Target, a RelE/StbE family addiction module toxin from Clostridiaceae: MTAKIRINPVATADLQEIKKYISEDSVEAATKIIKEIIKKIERLAEFPESGTMLMYKIRLKSKYRYIICGQYPIFYIYENNIVSIQRILHGKRDYMSLLNNDNEFNC

Starting design, a 66-residue minibinder: HETYYFNPNASPKSRVETLSGMLYLLKSGRAGDRRDEYFDTLRDSIDDPSEDVRLMAGFALQVLEQ

The site combined a hydrophobic patch, including the target's Y66, I68, P73 and F75, with a loop running from T52 to L60 and the basic side chains of R59, R87 and R93. The binder met it mainly through its third helix, with further contacts from the other helices and the N-terminal loop. All structures and outcomes described here were computed, and none was checked by experiment.

The first variant changed R to Q at position 54, in the binder's third helix. The arginine lay against the target's I58 and R59 and hydrogen-bonded to their backbone. The modelled interaction was about as strong as before. Glutamine kept only the I58 contact, and the binder's E2 lost its salt bridge to the target's R93. Removing a positive charge beside R59 may have offset these losses.

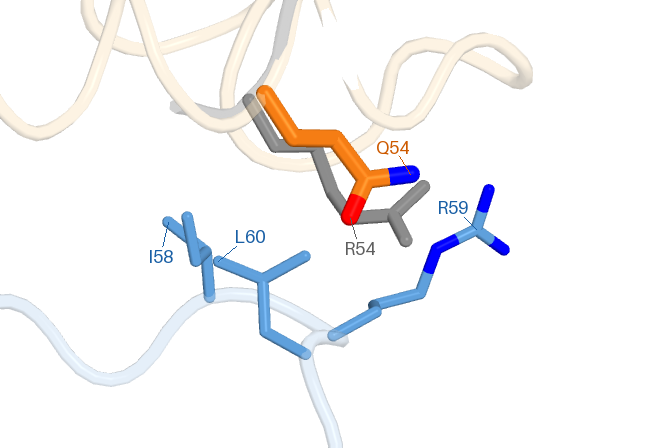
R to Q at position 54 near the target's I58, R59 and L60, with the old side chain in gray, the new one in orange and target residues in blue. The close-ups each come from a single predicted structure, whose polar contacts are dashed; the text goes by what most predictions agree on, which may be fewer bonds.

Further along that helix, L to E at position 61 replaced a leucine resting on the target's Y56. The predicted effect was neutral. Glutamate found no lasting partner, and the binder's Q62 and E65 lost some contacts with the target's M55 and Y56, so this edge of the interface appeared to tolerate loosening.

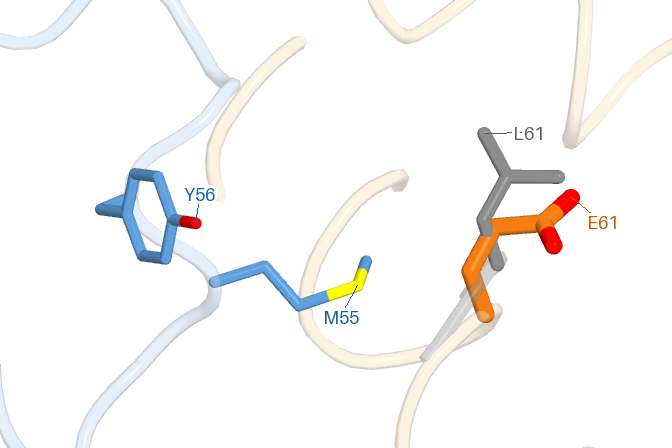
L to E at position 61, with the target's M55 and Y56.

The substitution of L to S at position 55 involved a third-helix residue nestled against the target's Y64, F75 and R87. The modelled interface deteriorated. Serine only grazed the target's L54, I58, L60 and F75, and was probably too small and polar to fill this largely hydrophobic hollow.

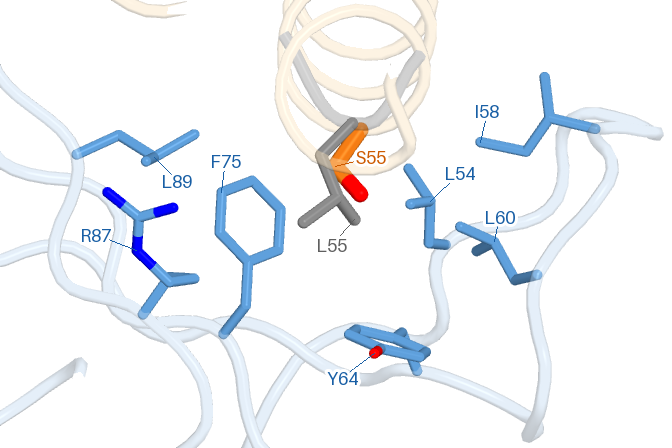
L to S at position 55, among target residues including Y64, F75 and R87.

R to L at position 54 again removed the arginine bonded to the backbone of the target's I58 and R59. This variant matched the parent sequence in silico. Leucine leaned on the target's L60 instead. As with glutamine, losing the hydrogen bonds may have been balanced by relief from charge repulsion.

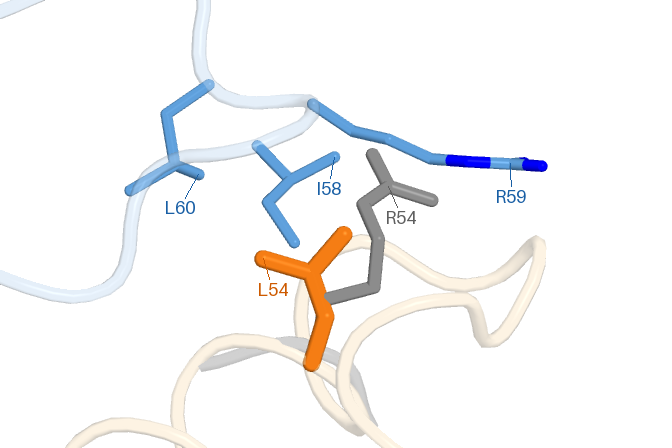
R to L at position 54, beside the target's I58, R59 and L60.

In the binder's N-terminal loop, Y to M at position 4 replaced a tyrosine that just brushed the target's K92 and R93. Predicted binding hardly changed. Methionine settled against the target's Y95 while the binder's E2 lost its salt bridge to R93, possibly an even trade.

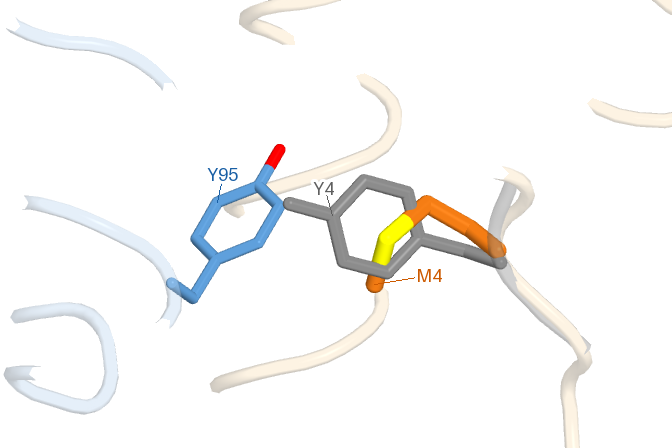
Y to M at position 4 near the target's Y95, with the old binder laid onto the new pose.

At the end of the third helix came E to Y at position 65, where glutamate both touched and hydrogen-bonded to the target's Y56. The substitution was computed to be unfavorable. Tyrosine kept the contact without the bond, and the binder's E51 and Q62 lost touch with the target's L60 and L54, respectively. The bulky ring may have disturbed how the helix sat.

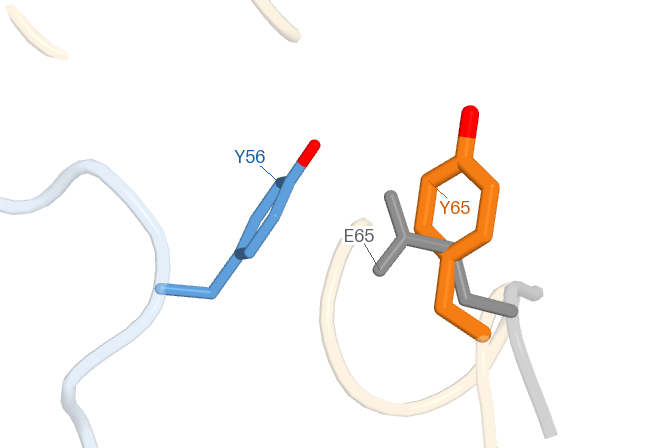
E to Y at position 65, next to the target's Y56.

P to E at position 49 altered the loop leading into the third helix, where proline had no persistent contact with the target. The modelled interaction got stronger, and this variant became the parent sequence. Glutamate made no lasting contact either, so direct interactions did not explain the gain. A more flexible loop, or added negative charge facing a basic target, could have contributed.

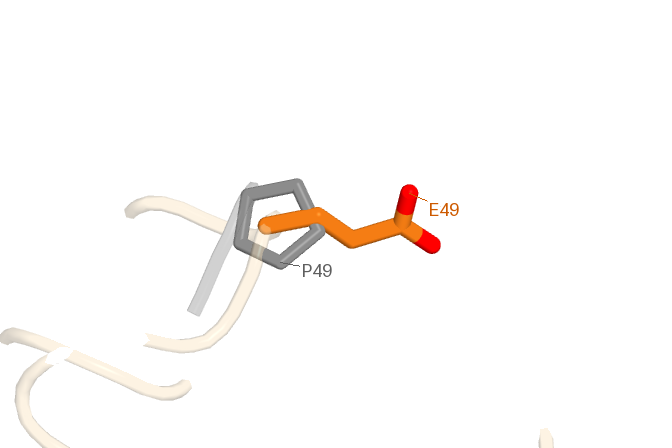
P to E at position 49, with no target residue close enough to be drawn.

On this new background, L to M at position 61 exchanged the leucine lying against the target's Y56. The modelled interface was essentially unchanged. Methionine, similarly sized and also nonpolar, made the same contact.

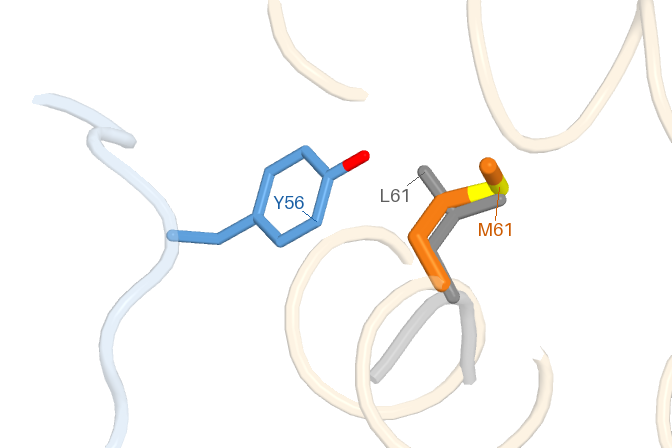
L to M at position 61, beside the target's Y56.

Next door, Q to L at position 62 replaced a glutamine that hydrogen-bonded to the backbone of the target's M53 and M55 and lay against L54, M55 and Y56. The predicted effect was negative. Leucine still touched L54 and Y56, but its side chain could not form hydrogen bonds. The binder's D47 also lost its salt bridge to the target's R59, and R54 its bond to the target's I58. New contacts around the target's K92, D94 and Y95 apparently did not compensate.

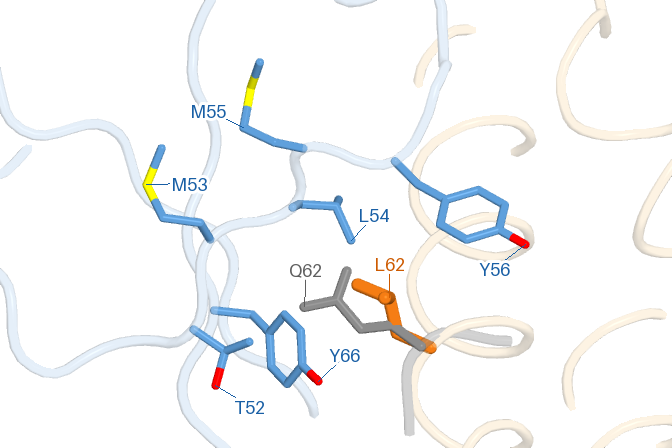
Q to L at position 62, with target residues including M53, L54, M55 and Y56.

In the binder's second helix, D to V at position 47 took away the aspartate paired with the target's R59. The modelled interaction got much weaker. Valine only skimmed the target's I58, and the binder shifted on the site. Its D48 and R54 lost hydrogen bonds to the target's R59 and I58, respectively, suggesting that the salt bridge had held a wider network in place.

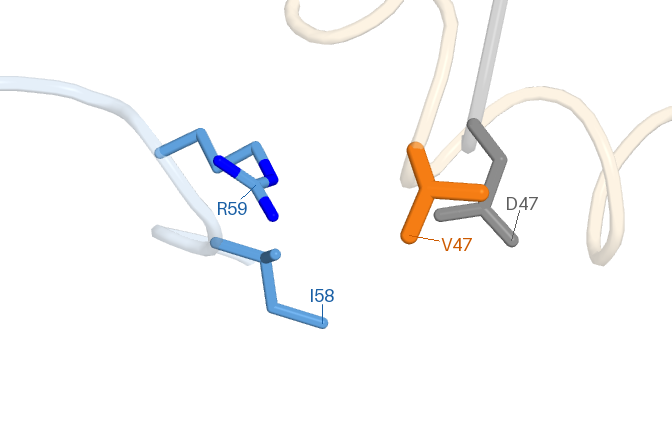
D to V at position 47, near the target's I58 and R59.

Y to E at position 24, in the binder's first helix, replaced a tyrosine that at this stage lay against the target's R93 and hydrogen-bonded to it. The variant outperformed the parent sequence in silico and took its place, retaining E49. Glutamate made only a glancing contact with the target's Q71, which hardly accounted for the result. Longer-range attraction to the target's K92 and R93 was one possibility.

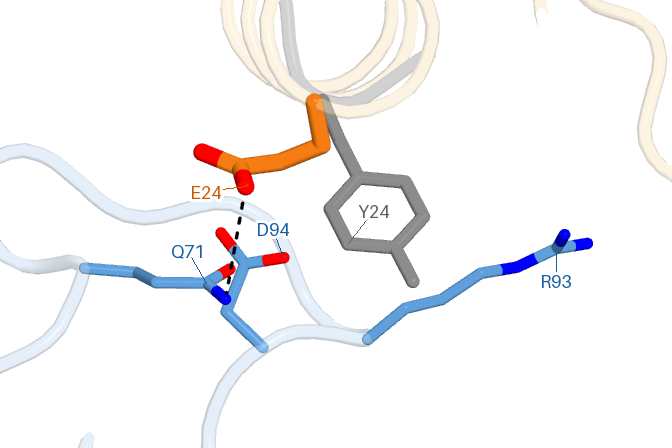
Y to E at position 24, with the target's Q71, R93 and D94.

With E24 and E49 in place, D to L at position 47 again removed the side chain that formed a salt bridge with the target's R59. The modelled interface deteriorated. Leucine reached R59 through a backbone hydrogen bond, while the binder's L55 traded the target's R87 and L89 for L60. Both nonpolar replacements thus pointed to a need for the negative charge.

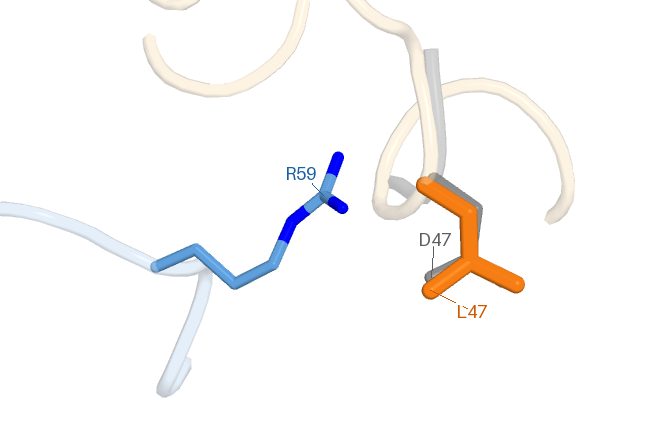
D to L at position 47, beside the target's R59.

Early in the third helix, D to F at position 52 replaced the salt-bridge partner of the target's R87. This was computed to be strongly unfavorable. The ring lay against the target's R87 and L89, and the binder's L55 lost its contact with L89. Nonpolar contact seemed a poor substitute for the charge pair, and the ring may also have crowded L55.

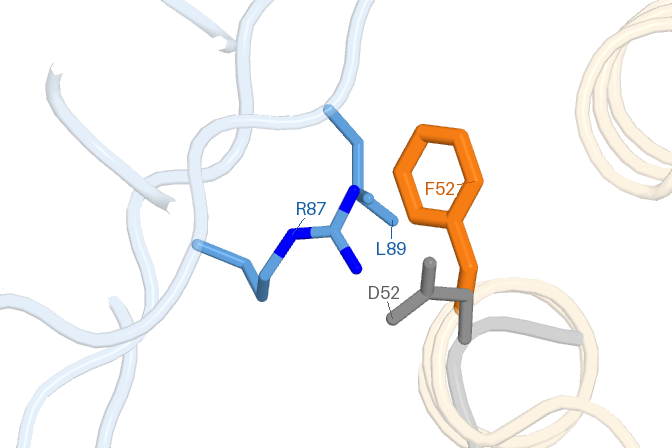
D to F at position 52, with the target's R87 and L89.

L to K at position 61 put a basic residue in place of the leucine touching the target's Y56. The variant underperformed in silico. Lysine kept that contact, though the binder's L55 lost touch with the target's I58. Since glutamate and methionine had been tolerated here, the likely cause was a positive charge facing the loop that carried the target's K57 and R59.

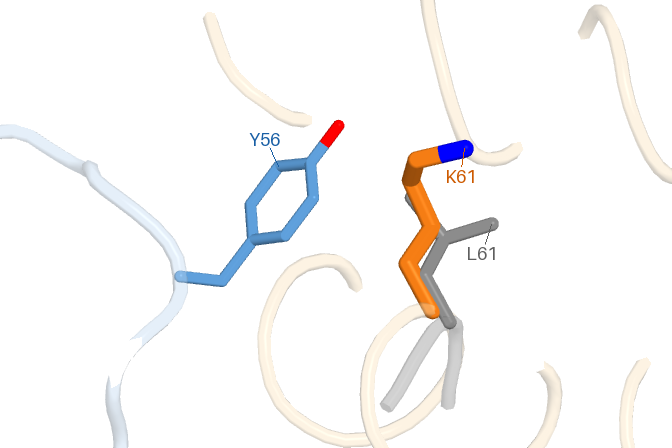
L to K at position 61, next to the target's Y56.

Back in the N-terminal loop, Y to H at position 5 changed a residue without a stable target partner. The predicted effect was negligible, probably because histidine likewise stayed out of the interface.

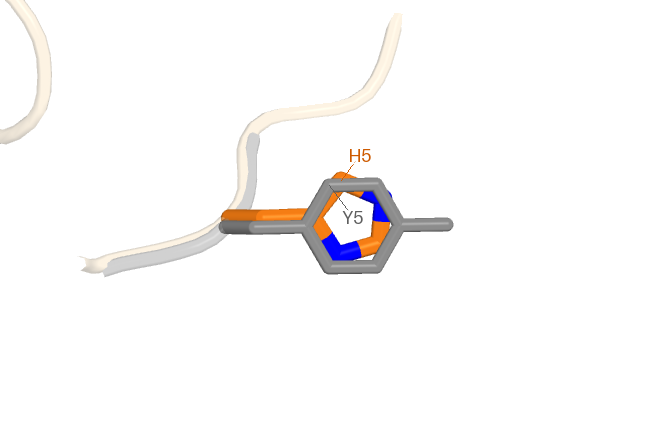
Y to H at position 5, with no target residue near enough to be drawn.

D to E at position 36 lengthened a second-helix side chain that had no regular contact with the target. Modelled binding held level. Glutamate preserved the charge and found no partner either.

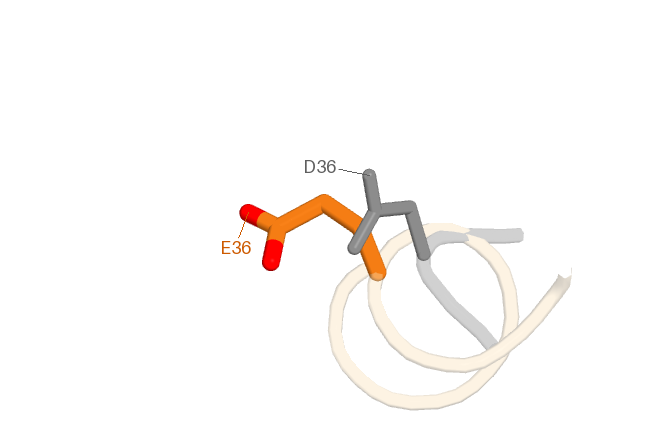
D to E at position 36, with no target residue within drawing range.

In the first helix, K to V at position 13 removed a lysine paired with the target's E17. The variant performed much like the parent sequence in silico. Valine lightly brushed the target's K92, and the binder's E2 came near the like-charged D94 of the target. The lost salt bridge had presumably contributed little, as is common for pairs exposed to water.

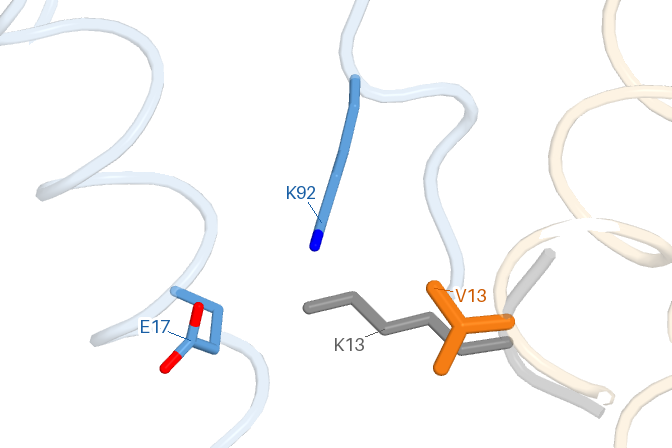
K to V at position 13, with the target's E17 and K92.

E to T at position 2 replaced the N-terminal loop glutamate paired with the target's R93. The modelled interaction got neither stronger nor weaker. Threonine made no lasting contact, suggesting that this salt bridge too was dispensable.

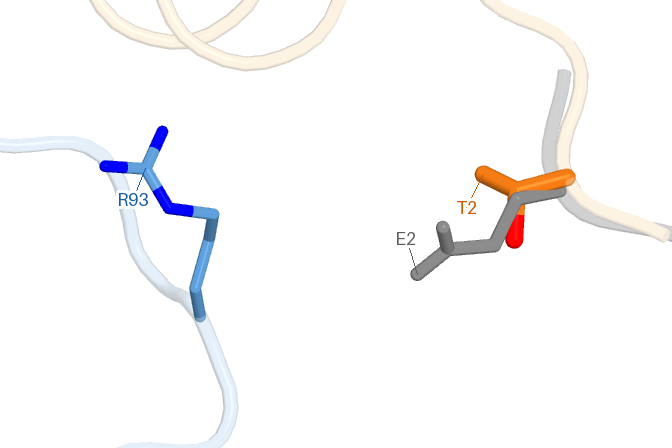
E to T at position 2, near the target's R93.

The best design carried P to E at position 49 and Y to E at position 24. It far outperformed the starting design in silico, and its interface was predicted with confidence.

Final sequence: HETYYFNPNASPKSRVETLSGMLELLKSGRAGDRRDEYFDTLRDSIDDESEDVRLMAGFALQVLEQ

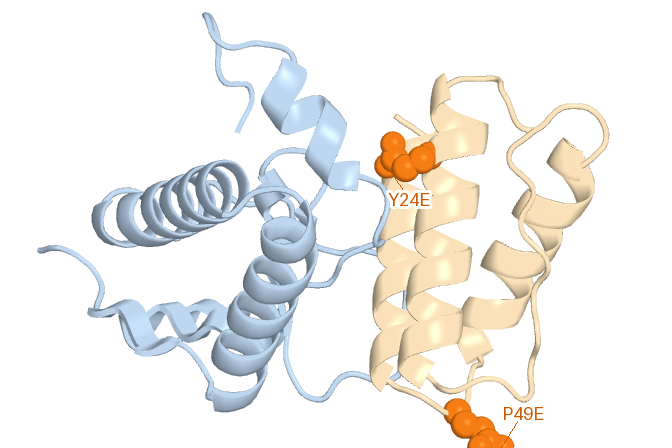
The final complex, with the target in pale blue, the binder in pale orange and the side chains that differ from the start as orange spheres.

Overall, the predictions favored a binder with aspartates at positions 47 and 52 to pair with the target's R59 and R87, a leucine-like side chain at 55 to fill the hollow by the target's Y64 and F75, and glutamine at 62 to bond with the target's loop backbone. Glutamate was preferred to tyrosine at 65, beside the target's Y56. The binder's F59 covered the hydrophobic patch, but was never varied.

Around this core, the predictions favored glutamate at binder positions 24 and 49, perhaps for its charge, while positions 2, 4, 5, 13, 36 and 54 tolerated the substitutions tried. They disfavored nonpolar side chains at 47, 52 and 62, a small polar one at 55, and a positive charge at 61.